User: What surface does this antibody Fv cover on its target, a bacterial PEGA domain-containing protein?

Target: MSLRPQRFARRALVASLLAFAAACTHGAGRAAVSLRLVRKRGAPRDAGVWIDEEYIGPLSYVAARGVRLPVGKHRITVRKAGYFPWDRMVEADREPIVLDVTLDPIPD

Starting Fv: VH: EVKLEESGGGLVQPGGSMKLSCAASGFFFDVNKMDWVRQSPEKGLEWVAEIKSKRDGSATNYAESVKGRFTISRDDSRSVVYLQMNNLKPEDTGIYYCTGAYLDYWGQGTTLTVSS VL: DIVLTQSPASLAVSLGQRATISCRASESLLEKRQNWLNWFQQKAGQPPKFLIYAATNLDSGVPARFSGSGSGTDFSLIIHPVEEDDTAVYFCQQEKSPPITFGGGTKLEIK

The predicted pose of the binder on its target:
Amino acid sequence: MSLRPQRFARRALVASLLAFAAACTHGAGRAAVSLRLVRKRGAPRDAGVWIDEEYIGPLSYVAARGVRLPVGKHRITVRKAGYFPWDRMVEADREPIVLDVTLDPIPD
Amino acid sequence: EVKLEESGGGLVQPGGSMKLSCAASGFFFDVNKMDWVRQSPEKGLEWVAEIKSKRDGSATNYAESVKGRFTISRDDSRSVVYLQMNNLKPEDTGIYYCTGAYLDYWGQGTTLTVSS
Amino acid sequence: DIVLTQSPASLAVSLGQRATISCRASESLLEKRQNWLNWFQQKAGQPPKFLIYAATNLDSGVPARFSGSGSGTDFSLIIHPVEEDDTAVYFCQQEKSPPITFGGGTKLEIK
């Protein structure tokens, strides 16, 4: 039985494109909501940011740019080796979302 | 691209006043803490003042060397932070940097010279 | 206020050699298992730029030839191998306790 890499690649590509296309809707009833991450004192500048298991970028970059979230529930994860993961579930509806990011070091 | 542009520096006599401005773009100014840091050959890098975001209570704090003489303020609608400096002394001479988000972002600096 | 004392004040190093810059704090910078000590690089005519946070963590895009070590009151920035692009002044900075404070700086030159 041969592996179906084309189906996997299509599925990943289609999901990514559809997510961005949905986030680009507009008007007073916007389909996307602004997410702003605020890096607080000592939060790892290069911590990775994931949204719904998709890597977005390092924390300093994502904090500067922000992210448009489609309406609905989303999981925001910030991780850096040596720190406990930072996880939040958010509901993107109409209001912009602002989250303060602090990470706690793991004891050696 | 994050950009901080300081302006308003120059030559001033002791006892004089000067107001610095810092125009910000490329990040979410209104939700971030902003600071002024100065640099001189004699004292090196020295924190001057901070102003917290509105959502964090807009609190201000000052270095002891400038408390009572300097006032930091911000205009979130224009994305500008200010430093009003009164009763200037020769030891206030230096390059003044606008910084943001716990020193993530720095401007090019504007030079203040306090001299007779 | 926490005083940060850097040494040496200046240092000249040949290409490919090791540069070691020390920072000593007047009190421990260790709190909740984190050292609240950062390193900044400042090239001529530019503002300071983040290099290392929490004593040992390289900021995004910083070459692996930079490393930080130390804990408590004694910290080091190590550059090995030194390259032409490393000509700069290096500052340690603490954010454990307000007011935030900086070391006096160490100028690195390439012989």

Model: It covers a largely basic stretch from R39 to D46, nearby strand residues including V38 and V98, a helical patch around A64, and the tail around P107. All structures and binding effects here are computed, and none has been tested experimentally.

Target residues carry no prefix, while H: and L: mark the antibody's heavy and light chains. Numbering runs sequentially along each chain. Each candidate is compared with the parent, the best design so far.

User: Does H:F28D with L:E95G improve binding?

Model: No, it is a large predicted regression. In the parent, H:F28 rests against R36, A64, R65 and G66, while L:E95 lies against R41 and makes a backbone hydrogen bond with it. The candidate cannot be placed reliably on the target, so its contacts are unknown. Losing the aromatic ring or loosening a loop with glycine could each be responsible.

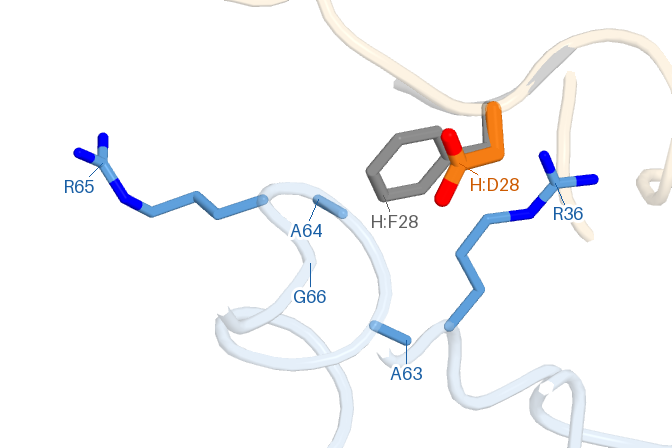
H:F28D beside R36, A64, R65 and G66, with the old side chain gray, the new one orange and target residues blue. Only one of the repeated predictions is pictured each time, with dashes for its possible hydrogen bonds; only those that persist from model to model count as bonds in the text.

User: Is the combination of L:W36Y, L:T56S and L:E95D favourable or unfavourable?

Model: Favourable in the predictions, and it becomes the parent. L:Y36 covers R41 and G42 as tryptophan does, L:D95 keeps the backbone bond to R41, and neither residue at L:56 has a lasting contact. L:E31 gains a salt bridge to R41, and L:Q34 moves from P105 to Y83 and the G42 backbone, although H:Y102 loses its backbone bond to R39. Smaller side chains may make room around R41, but the credit belongs to the set.

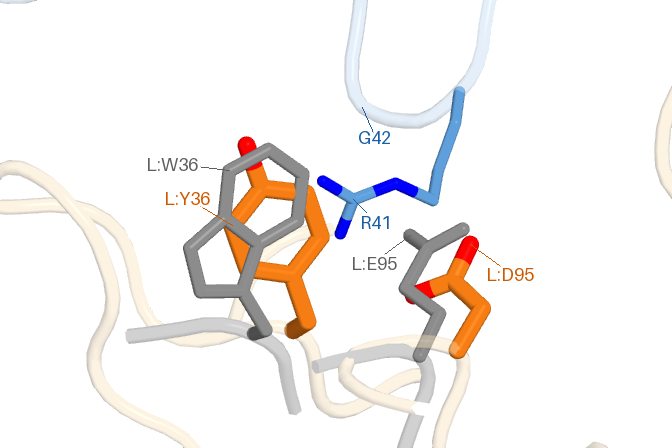
L:W36Y and L:E95D beside R41 and G42.

User: Is binding diminished by H:D56W with L:Q34W?

Model: Yes, predicted binding is greatly diminished. The substitutions remove the acid that pairs with K40 and the glutamine that hydrogen-bonds to Y83 and the G42 backbone. No dependable bound arrangement emerges. Bulky rings may suit one or both polar sites poorly.

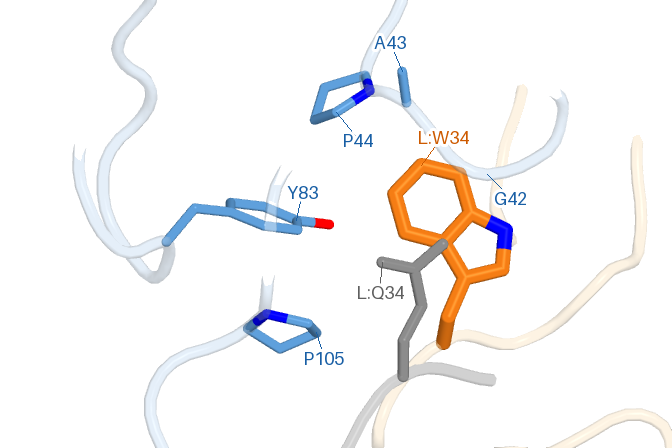
L:Q34W beside G42, Y83 and P105.

User: Does L:Y53Q represent an improvement?

Model: Yes, a predicted improvement, and it is carried forward. Tyrosine at this framework position lies across P44, R45 and D46 and hydrogen-bonds to D46. Glutamine stays against P44 and R45 but bonds to the backbone of G42, A43 and R45. Its slim amide, both donor and acceptor, seems a better match for the loop's main chain. H:Y102 also regains its backbone bond to R39.

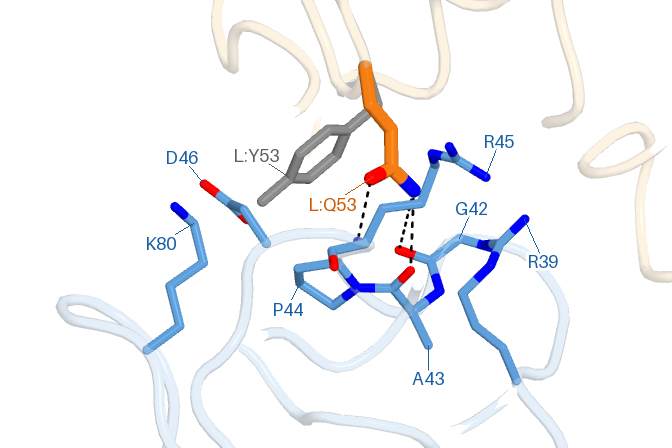
L:Y53Q beside the target loop from G42 to D46.

User: Are H:D104F, H:Y105E and L:Y36H together favourable or unfavourable?

Model: Strongly unfavourable, as modelled. In CDR-H3, H:D104 forms salt bridges to R39 and R45, whereas phenylalanine only leans on them. H:E105 picks up a bridge to R45 and L:H36 hydrogen-bonds to R41, but L:Q53 loses its packing against P44 and R45. Removing the acid between the arginines is a plausible cause, though it is not tested alone.

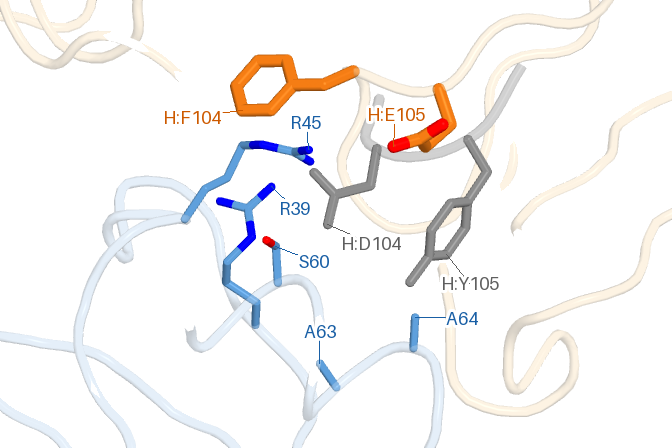
H:D104F and H:Y105E beside R39, R45 and A64.

User: Is binding diminished in the H:N32Q candidate?

Model: No, it is predicted to be about the same, and the parent stays. Both amides only graze V38 from CDR-H1, so the extra length seems to add little.

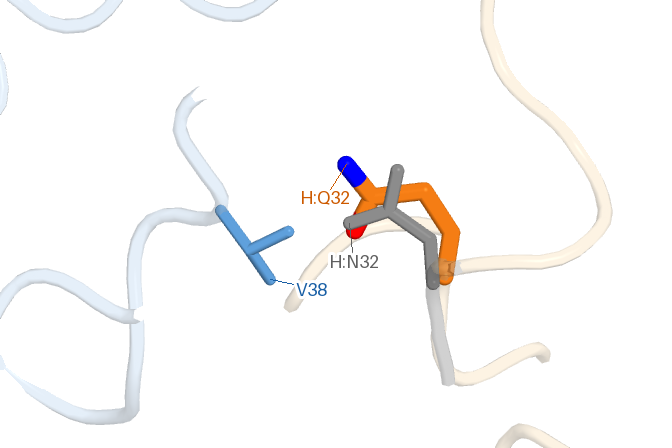
H:N32Q beside V38.

User: Does H:Y102D improve binding?

Model: No, it is a computed regression. This CDR-H3 tyrosine lies along R39, K40 and R41, with a backbone bond to R39. Aspartate hardly reaches that stretch, and neighbouring H:A101 loses its own backbone bond to R39. An acid might seem suited to such basic residues, but the ring's broad contact apparently matters more here.

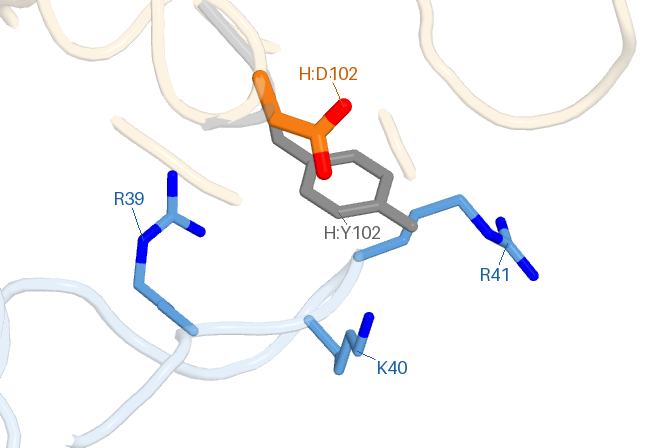
H:Y102D beside R39, K40 and R41.

User: Is L:Y36W with L:D95E favourable or unfavourable?

Model: Neither; it looks neutral in the predictions and is not kept. Both restored starting residues make the same contacts around R41 as those they replace. The salt bridge from L:E31 to R41 disappears, which suggests that it is dispensable in this setting.

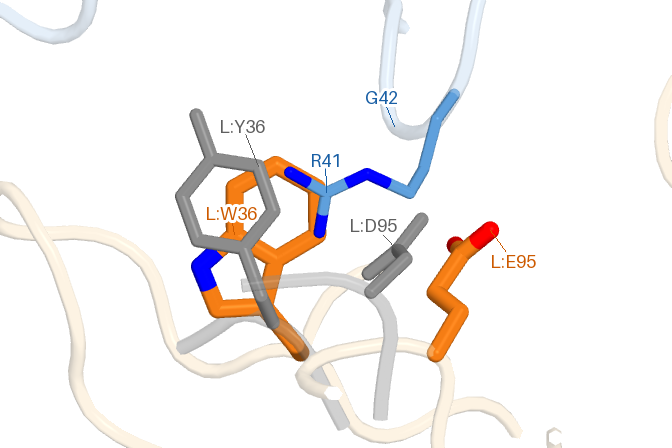
L:Y36W and L:D95E beside R41 and G42.

User: Do H:V31Y and L:R33I together diminish binding?

Model: Yes, modelled binding falls sharply. H:V31 sits against V38 and V98; tyrosine keeps V98 but trades V38 for packing and a hydrogen bond with R36. Isoleucine at L:33 stays on the tail but lacks arginine's salt bridge to D108 and bond to the I106 backbone. H:Y102 also loses its hold on R39. The larger ring may displace the heavy chain, though either substitution could contribute.

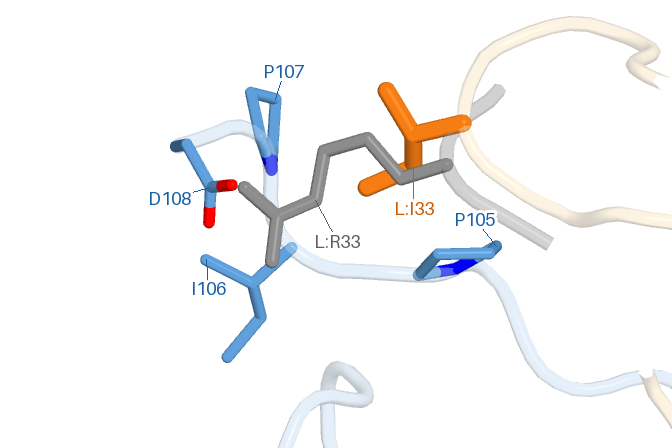
L:R33I beside the target tail from P105 to D108.

User: Is combining H:F27R, H:R55K and L:N57E an improvement?

Model: No; predicted binding is neither better nor worse, so the parent stands. H:R27 gains hydrogen bonds with S34 and R36, and L:E57 engages K80 and Y83, where the old residues make little contact. However, each approaches a like charge, R36 and D46 respectively, and H:F28 comes away from R36, R65 and G66. H:K55 preserves the V98 contact and D100 salt bridge. Gains and losses may cancel.

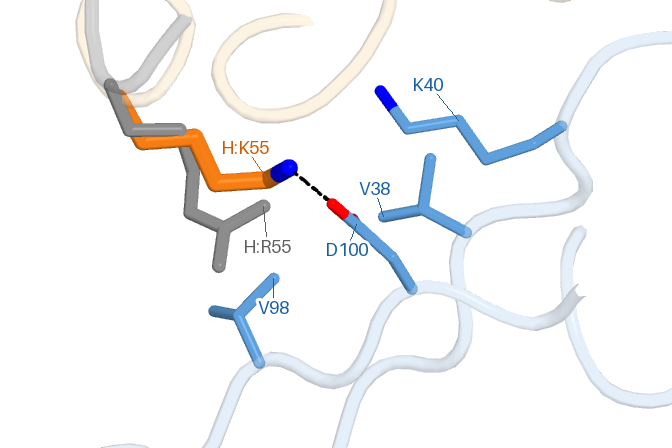
H:R55K beside K40, V98 and D100.

User: Is H:V31L favourable or unfavourable?

Model: Neither; the computed effect is neutral, and valine stays. Leucine keeps V38 and V98 and also reaches R36, while H:Y102 loses contact with R39. This hydrophobic patch appears to accept a somewhat larger aliphatic residue without rewarding it.

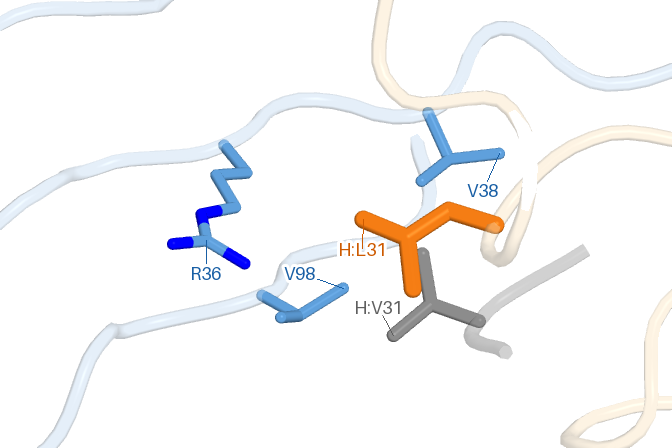
H:V31L beside R36, V38 and V98.

User: Is binding diminished by H:A101G with L:D95E?

Model: No; it is predicted to be enhanced, and this becomes the parent. The contacts do not explain why. Glycine gives up alanine's backbone bond to R39, and L:E95 meets R41 just as aspartate does. Glycine might let CDR-H3 sit with less strain, but neither substitution is tested alone.

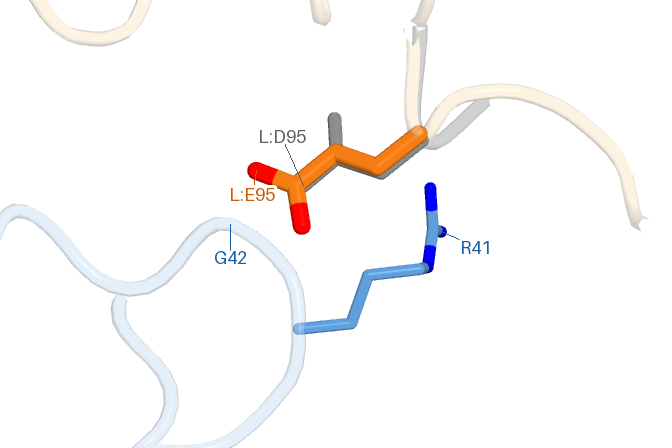
L:D95E beside R41 and G42.

User: Does H:R55D with L:E95D bring an improvement?

Model: No; expected binding is about level, and the parent is retained. Aspartate at H:55 in CDR-H2 loses the V98 contact and D100 salt bridge and merely brushes P5. It also removes a positive charge near K40, which may compensate. L:D95 keeps the same contacts with R41.

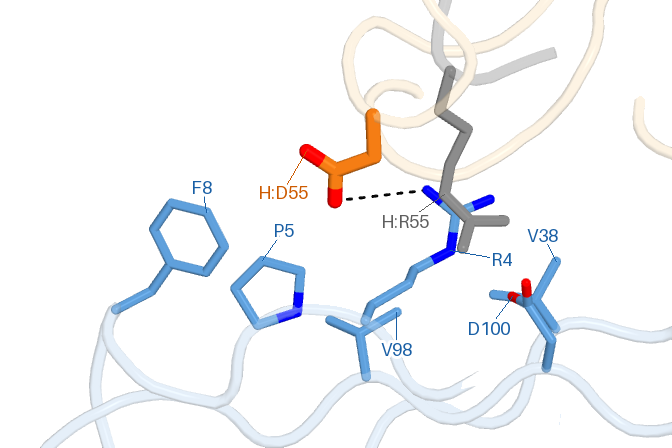
H:R55D with P5, V98 and D100.

User: Is L:Q53R favourable or unfavourable?

Model: Highly unfavourable in the predictions. Arginine still touches R45, but loses P44 and glutamine's bonds to the loop backbone. It also brings positive charge close to R39 and R45. Repulsion and lost hydrogen bonds probably both contribute.

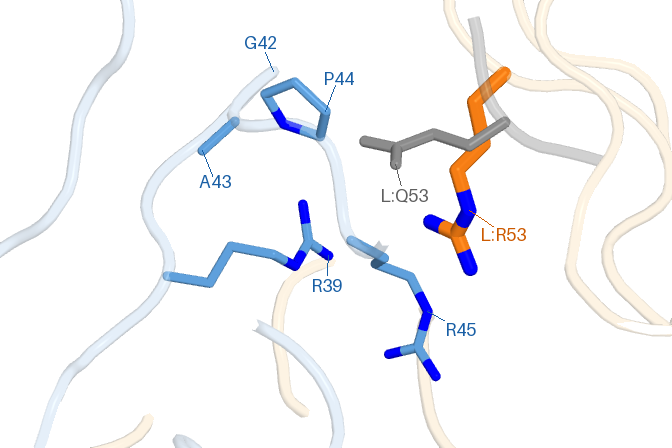
L:Q53R beside R39 and the target loop from G42 to R45.

User: Is binding diminished in the L:R33Q candidate?

Model: No, modelled binding is essentially unchanged, and the parent stays. Glutamine at this CDR-L1 position keeps P107 but loses the packing and salt bridge with D108. That pairing at the very end of the target chain seems to contribute little.

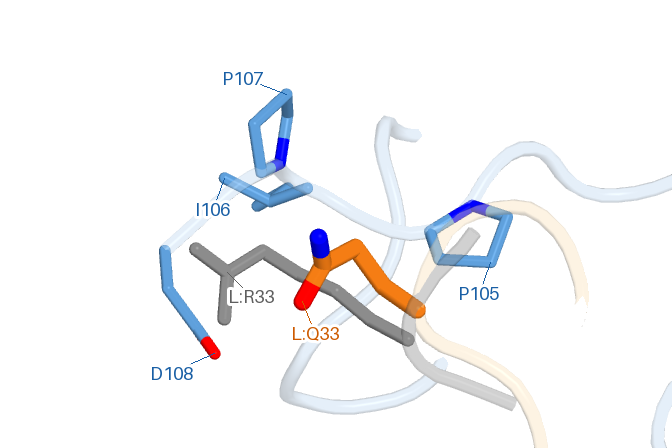
L:R33Q beside P107 and D108.

User: Which design comes out best overall?

Model: The one carrying H:A101G, L:W36Y, L:Y53Q and L:T56S, with L:95 back at its original glutamate. It is predicted to bind far better than the starting Fv, and its interface is modelled with confidence.

Final Fv: VH: EVKLEESGGGLVQPGGSMKLSCAASGFFFDVNKMDWVRQSPEKGLEWVAEIKSKRDGSATNYAESVKGRFTISRDDSRSVVYLQMNNLKPEDTGIYYCTGGYLDYWGQGTTLTVSS VL: DIVLTQSPASLAVSLGQRATISCRASESLLEKRQNYLNWFQQKAGQPPKFLIQAASNLDSGVPARFSGSGSGTDFSLIIHPVEEDDTAVYFCQQEKSPPITFGGGTKLEIK

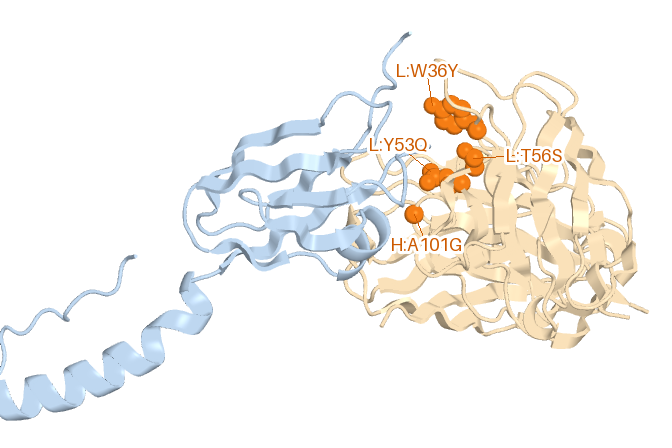
The whole final complex, with the target pale blue, the binder pale orange and side chains that differ from the start as orange spheres.

User: What does this target want from a binder?

Model: The predictions favour a close fit to the stretch from R39 to R45. The clearest evidence supports glutamine at L:53 to bond with the loop backbone, and tyrosine at H:102 to lie along R39, K40 and R41. Around R41, tyrosine or tryptophan serves at L:36 and either acid at L:95. Glycine at H:101 is favoured together with L:E95.

Less directly, the combined substitutions support keeping an acid at H:104 between R39 and R45, an acid at H:56 facing K40, glutamine at L:34 and an aromatic ring at H:28. Valine or leucine at H:31 suits V38 and V98. The salt bridges to D100 and D108 look negotiable.

The predictions argue against positive charge at L:53 and against trading the H:102 ring for a short acid. More tentatively, they discourage large aromatics at H:31, H:56, H:104 and L:34, where smaller side chains already match the target.